# Supplementary Note: Stepwise substitutions in a nanobody against a phage ABA sandwich domain-containing protein

## Starting design and its computed pose

The target is a phage ABA sandwich domain-containing protein from Bacteroidota. The binder is a nanobody, numbered sequentially from its first residue. Every structure and every outcome below is computed by a model, not measured at the bench, and whether any of these proteins really binds is unknown.

Target sequence: MTKEERLKLSREPIIWTGDLLDDCTAEWAGLMLRAEWMDEEYWWWAVYDMVNNEETVDSSNEYESIFIGAAAARAKAESVAGAYLAKILTT

Starting design: QVQLQESGGGLVQPGGSLRLSCAASGTTSNLGVMGWYRQAPGKERELVASIFKLGGTRYAESVEGRFTISRDNVKNTLYLQMNSLKPEDTAMYYCRDPEHRSWGQGTQVTVSS

In the modelled complex, the nanobody lies across a group of target strands (D23 to T56), a short helical stretch (S60, N61, E62) and the loop that follows it (Y63 to I66). In CDR1, V33 rests against target residues M38 and W44, and its backbone hydrogen-bonds to N61. In CDR2, F52 contacts Y42 and E64, K53 forms a salt bridge with E62, and the backbones of L54, G55 and G56 all hydrogen-bond to E64. R58 pairs with the acids D39 and E41. In CDR3, P98 sits against E36 and W44, E99 contacts W44 and hydrogen-bonds to N61, and two arginines meet acids: R96 with E36, and R101 with D23. From the framework, R45 reaches D22 and L47 lies on M38 and D39.

Each mutant below is built on the best design so far and compared with it.

## 1. G32N + V33Y

Both substitutions fall in CDR1. G32 has only a slight contact with the target's N61, while its neighbour V33 is buried against M38 and W44 and hydrogen-bonds to N61 through its backbone. In the mutant, the modelled interaction gets much weaker, and the starting design stays in place. The model no longer settles on a reliable placement, so there are no new contacts to read. A likely reason is size: two larger, more polar side chains enter a closely packed spot. The pair does not show which one matters more.

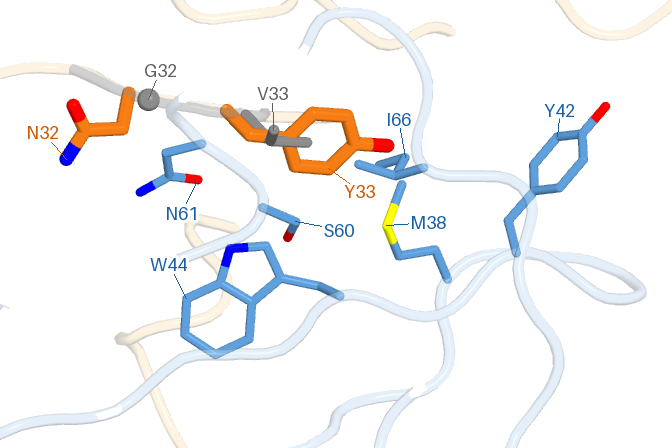
Close-up of G32N + V33Y near target residues M38, W44 and N61, with the old side chains in gray, the new ones in orange and the target in blue. Throughout, dashed lines are the polar contacts of just the one model drawn; only those that persist from model to model count as bonds in the text.

## 2. G32Q + G56Y

This mutant changes one glycine in CDR1 and one in CDR2. G32 lightly touches N61; G56 offers its backbone to E64 in the target loop. The outcome is a much weaker modelled interaction, and nothing is carried forward. Again the predicted pose is unreliable. Two long side chains replace two residues that had none, so crowding is a plausible cause, though the blame cannot be divided between them.

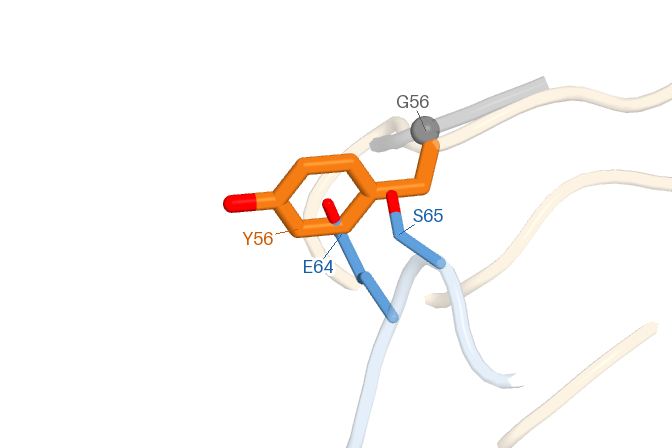
Close-up of G56Y, laid onto the earlier design's pose, near target residues E64 and S65.

## 3. G32E

Here G32 changes alone, from a glycine grazing N61 to a glutamate. The modelled interaction gets much weaker, so glycine is kept. No dependable pose emerges, but with a single substitution the loss can be assigned to this position. The new side chain is both bulky and negatively charged, and the target's acidic E62 is next to N61, so crowding and charge repulsion may both contribute.

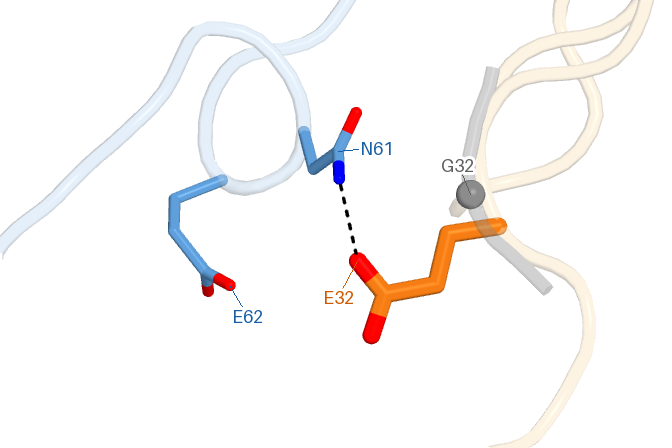
Close-up of G32E near target residues N61 and E62.

## 4. P98F + R101H

Both substitutions are in CDR3. P98 lies against E36 and W44, with its backbone hydrogen-bonded to R34. R101 forms a salt bridge with D23 and a hydrogen bond to T25, and it also lies against R34 despite the like charge. Replacing the two makes the modelled interaction much weaker, and the starting design remains the reference. The model finds no trustworthy arrangement for either new residue. Phenylalanine is much larger than proline, and histidine is a weaker partner for an acid than arginine is; either change could be responsible.

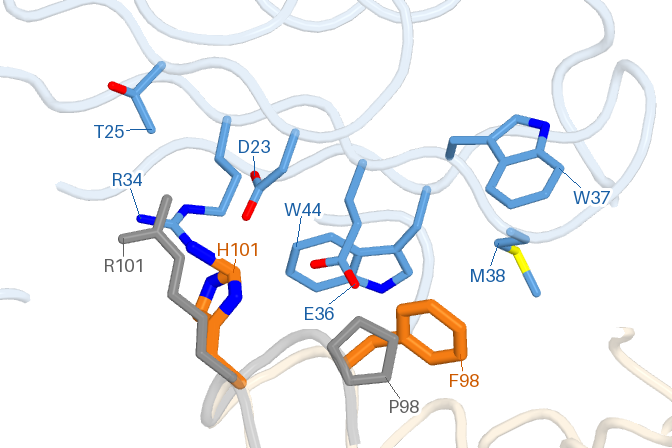
Close-up of P98F + R101H near target residues D23, R34, E36 and W44.

## 5. G32V + F52N

G32 barely meets N61, whereas F52 in CDR2 spreads its aromatic ring over Y42 and E64. With valine and asparagine in their places, the modelled interaction gets weaker, though not drastically, and the starting design is retained. This time the pose can be read. V32 contacts N61, and the side chain of N52 hydrogen-bonds to the backbone of Y63. Elsewhere, V33 loses its backbone bond to N61 and R45 its salt bridge with D22. One polar contact probably does not repay the lost aromatic surface, but V32 may share in the cost.

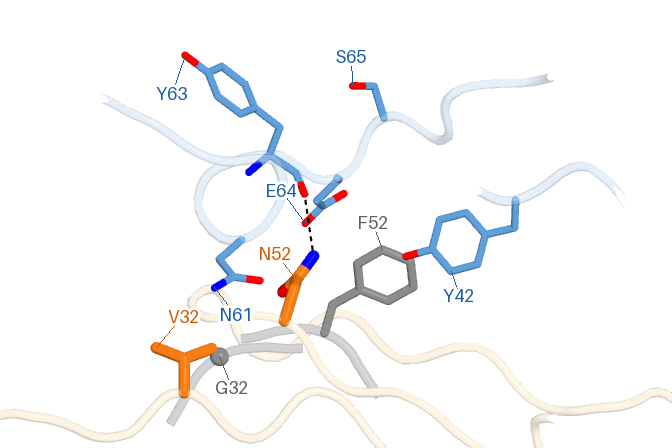
Close-up of G32V + F52N near target residues Y42, N61, Y63 and E64.

## 6. K53R + P98V

K53 in CDR2 touches N61 and forms a salt bridge with E62. P98 in CDR3 contacts E36 and W44 and hydrogen-bonds to R34 through its backbone. With both replaced, the modelled interaction gets stronger, and this mutant becomes the best design so far, carrying R53 and V98 forward. R53 keeps the same partners as the lysine. V98 gives up the backbone bond to R34 but now lies against M38 as well as W44. A flexible apolar side chain meeting two apolar target residues is a reasonable explanation, although the pair alone cannot separate the two contributions.

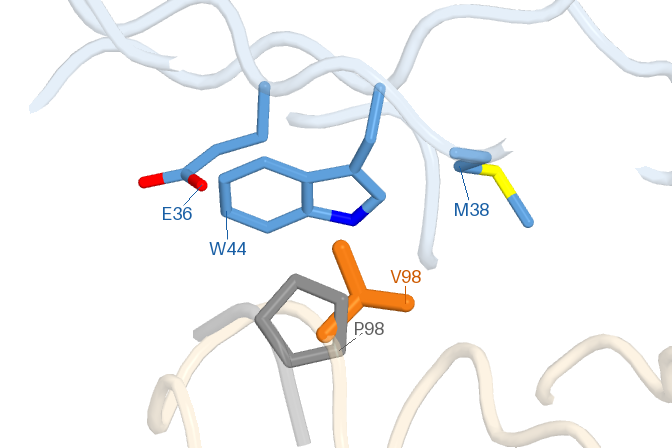
Close-up of P98V near target residues E36, M38 and W44.

## 7. R53K

This mutant returns position 53 to lysine while V98 stays. R53 touches N61 and pairs with E62. The modelled interaction gets weaker, so arginine is kept. Because only one residue changes, arginine's advantage over lysine is isolated here, at least alongside V98. The contacts do not explain it: K53 still touches N61 and still forms the salt bridge with E62.

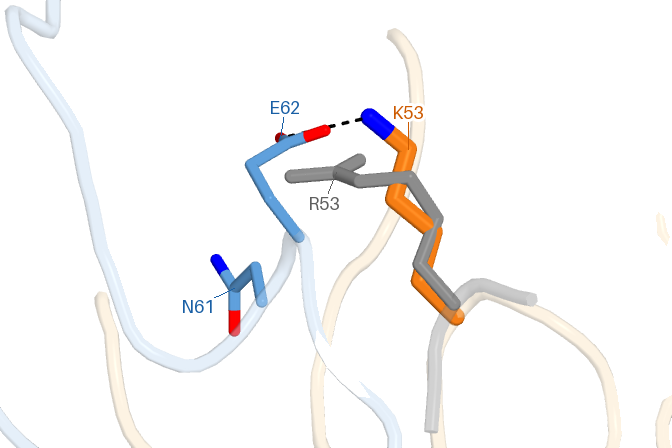
Close-up of R53K near target residues N61 and E62.

## 8. G56D

G56, in CDR2, makes only slight contact with E64 in the best design so far. Giving it an aspartate side chain leaves the modelled interaction much weaker, and the glycine stays. D56 now sits against E64, acid beside acid. Repulsion between the two negative charges is the likely reason, and no other substitution clouds the reading.

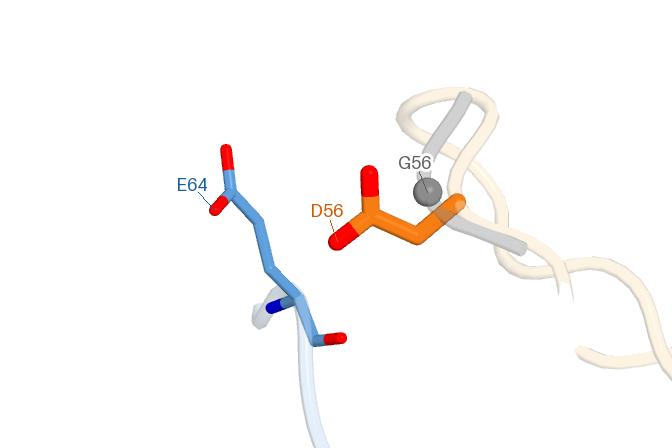
Close-up of G56D near target residue E64.

## 9. V33I + G56S

V33 contacts M38, W44 and N61 and keeps its backbone hydrogen bond to N61. G56 still does little more than graze E64. Together, isoleucine and serine make the modelled interaction stronger, and both are carried into the new best design. I33 keeps W44, N61 and the backbone bond, and it exchanges M38 for S60. S56 hydrogen-bonds to E64 and lies against it. A small, uncharged polar group plausibly suits the acid, but the gain belongs to the pair, since neither substitution is tested alone.

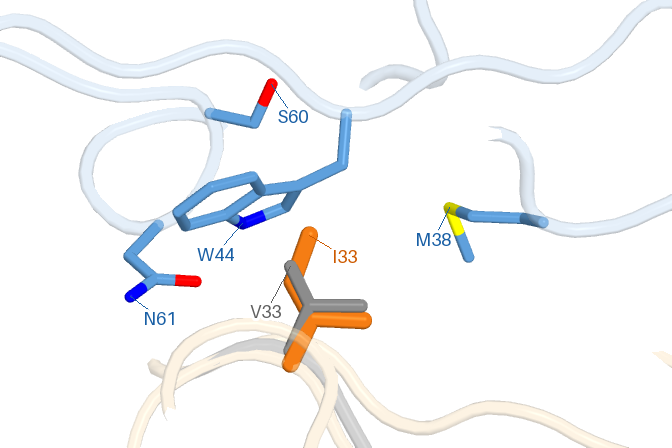
Close-up of V33I near target residues M38, W44, S60 and N61.

## 10. R53K + V98P

Here positions 53 and 98 both return to their starting residues. R53 touches N61 and pairs with E62; V98 lies against E36, M38 and W44. The result is a much weaker modelled interaction, so R53 and V98 remain. K53 keeps its salt bridge but loses N61. P98 regains the backbone bond to R34 but loses M38, and R101 no longer pairs with E36. The smaller apolar contact at 98 and the lost charge pairing probably both count.

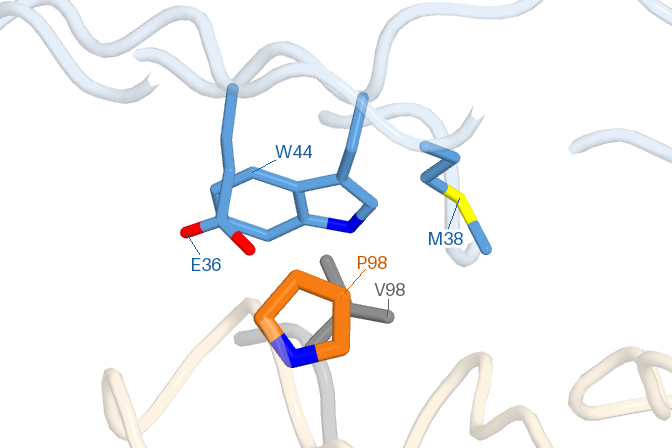
Close-up of V98P near target residues E36, M38 and W44.

## 11. F52L + S56A

Both substitutions are in CDR2. F52 covers E64, S65 and I66 in the target loop, and S56 hydrogen-bonds to E64. After the change the modelled interaction is much weaker, and the best design is unchanged. L52 still reaches E64 and I66 but not S65, while A56 only skims E64. The mutant loses aromatic surface and a polar contact at once, which fits the result without saying which loss matters more.

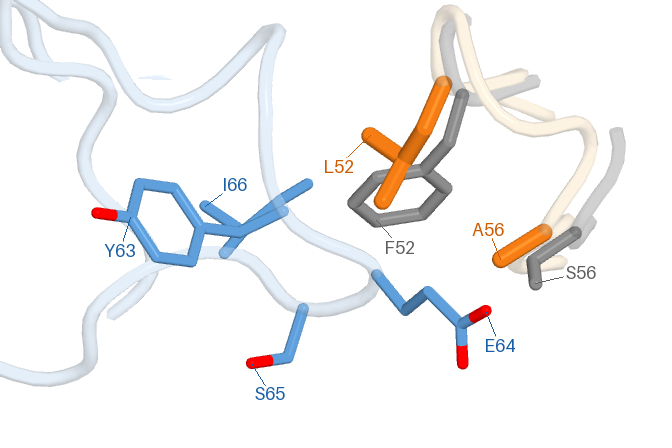
Close-up of F52L + S56A near target residues Y63, E64, S65 and I66.

## 12. S56K + R101E

S56 hydrogen-bonds to E64. R101 forms a salt bridge with E36 and sits close to R34, a like charge. Reversing the charge at 101 and adding one at 56 gives a weaker modelled interaction, and neither substitution is kept. The side chain of K56 hydrogen-bonds to the backbone of E64. E101 now pairs with R34 but lies near the acids D23 and E36, and I33 loses its contact with W44. Repulsion around E101 may outweigh its new salt bridge.

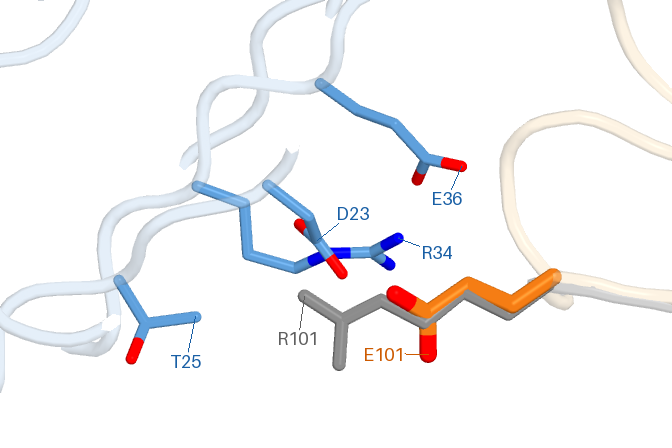
Close-up of R101E near target residues D23, R34 and E36.

## 13. V98E + R101H

V98 sits among E36, M38 and W44, while R101 pairs with E36. Substituting both leaves the modelled interaction much weaker, and the best design stands. No reliable pose is available. A charged glutamate is a poor match for M38 and W44 and would lie near the acidic E36, which may be enough to disturb the site; the histidine at 101 could add to the damage.

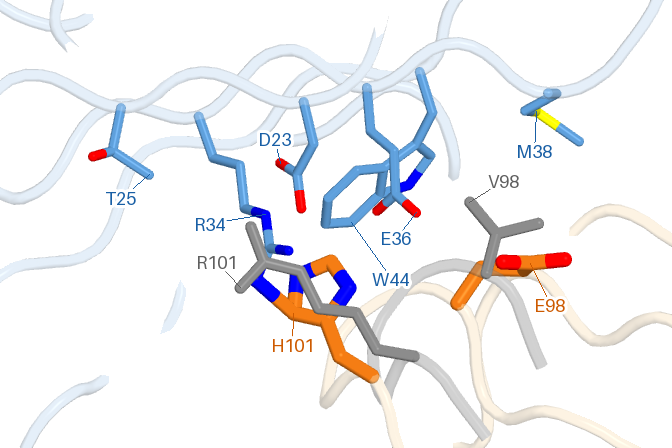
Close-up of V98E + R101H near target residues D23, E36, M38 and W44.

## 14. L54G + V98P

L54, at the tip of CDR2, lies against E64, and V98 holds its place over E36, M38 and W44. With glycine and proline instead, the modelled interaction gets much weaker, and both original residues stay. G54 makes a backbone hydrogen bond to E64 but has no side chain to cover it. P98 again gains the backbone bond to R34 and loses M38. New salt bridges from R45 to D22 and R96 to D23 do not rescue the mutant. Lost apolar contact is the simplest reading, shared between the two positions.

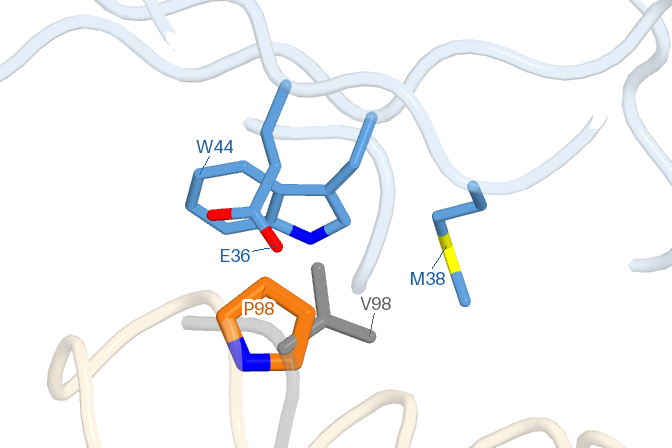
Close-up of V98P near target residues E36, M38 and W44.

## 15. R58W + R101D

R58 in CDR2 rests on I66, and R101 in CDR3 forms its salt bridge with E36. Exchanging both arginines makes the modelled interaction much weaker, and neither change is adopted. The model gives no pose worth interpreting. Two positive charges disappear from a surface rich in acids, and one becomes negative, so unfavorable charge is a fair guess.

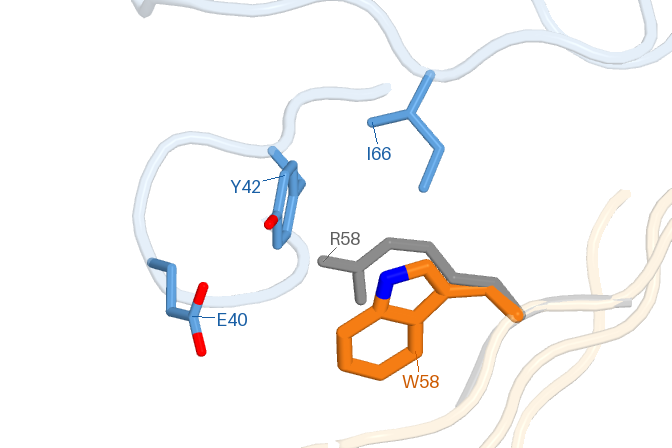
Close-up of R58W, laid onto the earlier design's pose, near target residues E40, Y42 and I66.

## 16. V98A

V98 alone is shortened to alanine, at the spot where valine contacts E36, M38 and W44. The modelled interaction becomes much weaker, and valine remains. The pose is lost too, so no replacement contacts can be described. As a single substitution, this shows that the model depends on valine's extra bulk over alanine, probably because the smaller side chain fills less of the space beside M38 and W44.

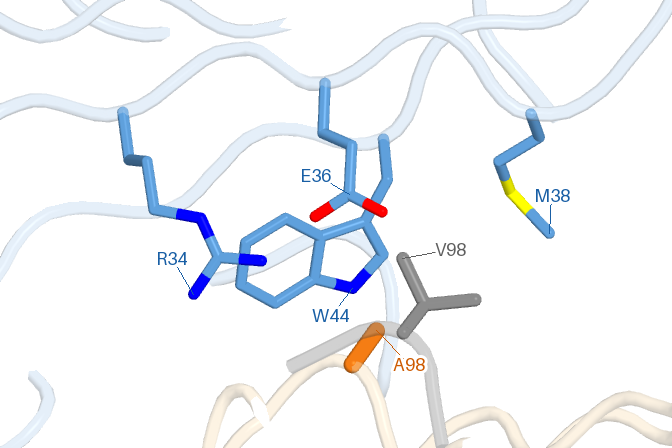
Close-up of V98A near target residues R34, E36, M38 and W44.

## 17. S50T

S50, at the edge of CDR2, has no consistent contact with the target. Changing it to threonine makes the modelled interaction stronger, and T50 joins the best design so far. T50 itself only brushes M38. Nearby, the backbones of L54 and S56 now hydrogen-bond to E64. The added methyl group may help CDR2 settle, but the direct contact is too slight to account for the gain with any certainty.

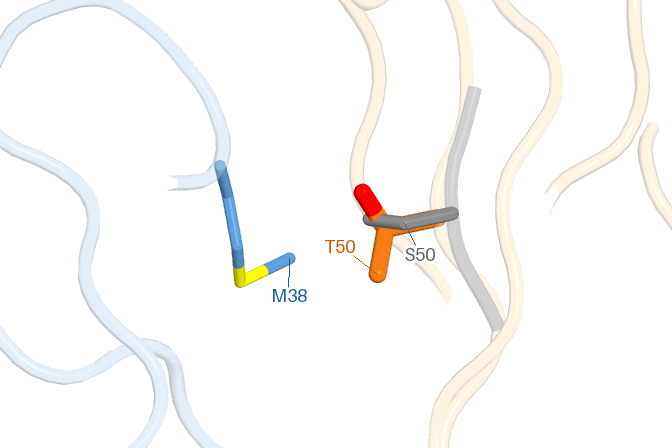
Close-up of S50T near target residue M38.

## 18. G32Y + S56Y

Tyrosine enters at two positions. G32 only grazes N61, while S56 hydrogen-bonds to E64 through its backbone and also makes a separate hydrogen bond to the same residue. The modelled interaction gets much weaker, and glycine and serine are retained. No firm pose is predicted. Two large aromatic rings probably crowd places that hold very small residues, but their effects remain entangled.

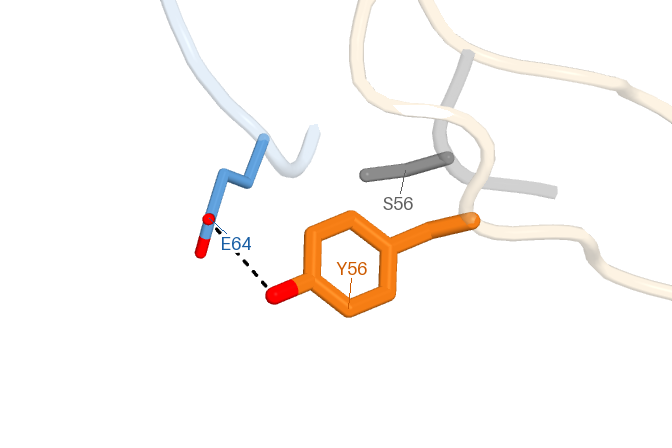
Close-up of S56Y near target residue E64.

## 19. E99V

E99 in CDR3 contacts W44, hydrogen-bonds to Y48 and N61, and offers its backbone to R34. Replacing it with valine leaves the modelled interaction much weaker, so the glutamate stays. The pose becomes unreliable, but the change is a single one, and the chemistry is plain: valine's side chain cannot form hydrogen bonds to Y48 and N61.

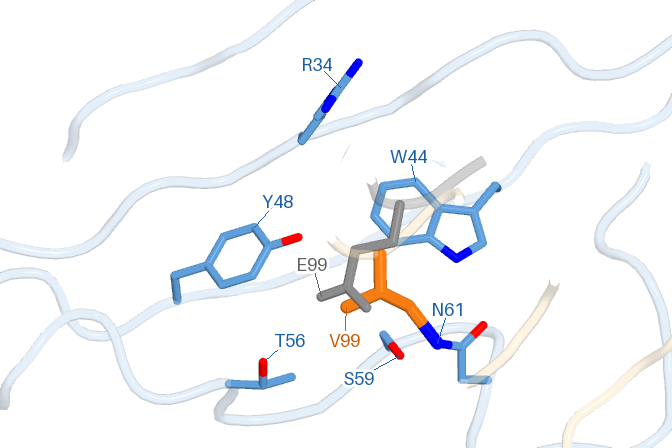
Close-up of E99V near target residues R34, W44, Y48 and N61.

## Final design and what this target wants

The best design overall is the S50T mutant, which carries V33I, S50T, K53R, G56S and P98V relative to the start. Its modelled interaction is much stronger than that of the starting design, and its pose is predicted with confidence.

Final design: QVQLQESGGGLVQPGGSLRLSCAASGTTSNLGIMGWYRQAPGKERELVATIFRLGSTRYAESVEGRFTISRDNVKNTLYLQMNSLKPEDTAMYYCRDVEHRSWGQGTQVTVSS

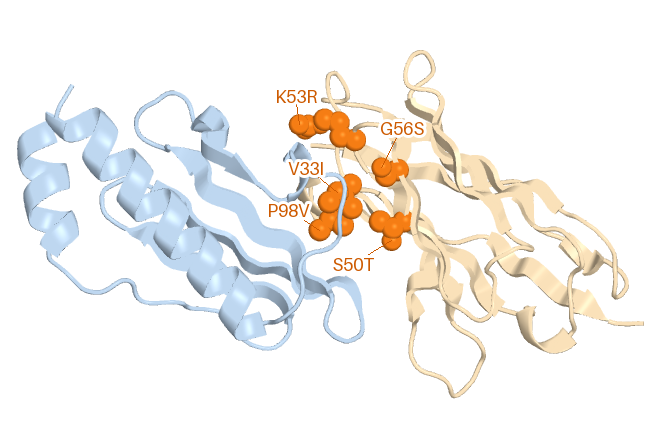
The whole final complex, with the target in pale blue, the binder in pale orange and the side chains that differ from the start as orange spheres.

The predictions favor an apolar center flanked by charge pairs. At position 98, valine suits the patch formed by M38 and W44. Alanine alone is predicted to be much weaker; proline, phenylalanine and glutamate also fare badly, though always beside another substitution when tested against the best design. Isoleucine at 33 fits next to W44 and N61, but its gain arrives together with S56.

Around the target's E62 and E64, the model favors arginine at 53, with a single-substitution test placing it above lysine. Position 56 appears to want something small and uncharged that can hydrogen-bond, as serine does. Aspartate there is clearly disfavored; tyrosine, alanine and lysine also lose, but only in pairs. Phenylalanine at 52 and leucine at 54 seem worth keeping for their cover over the loop, again on paired evidence. Threonine at 50 helps for reasons the contacts leave open.

In CDR3, E99 should keep its hydrogen-bonding side chain. R101 faces D23 and E36, and histidine, glutamate and aspartate all accompany losses, so a positive charge looks preferable, though none of these is tested alone. The same caution applies to keeping R58.

Finally, glycine at 32 is best left alone. Glutamate is much weaker by itself, and every other side chain tried there belongs to a losing pair. For this target, the predictions advise against bulk at 32, extra acids facing E62 or E64, and any loss of apolar fit beside M38 and W44.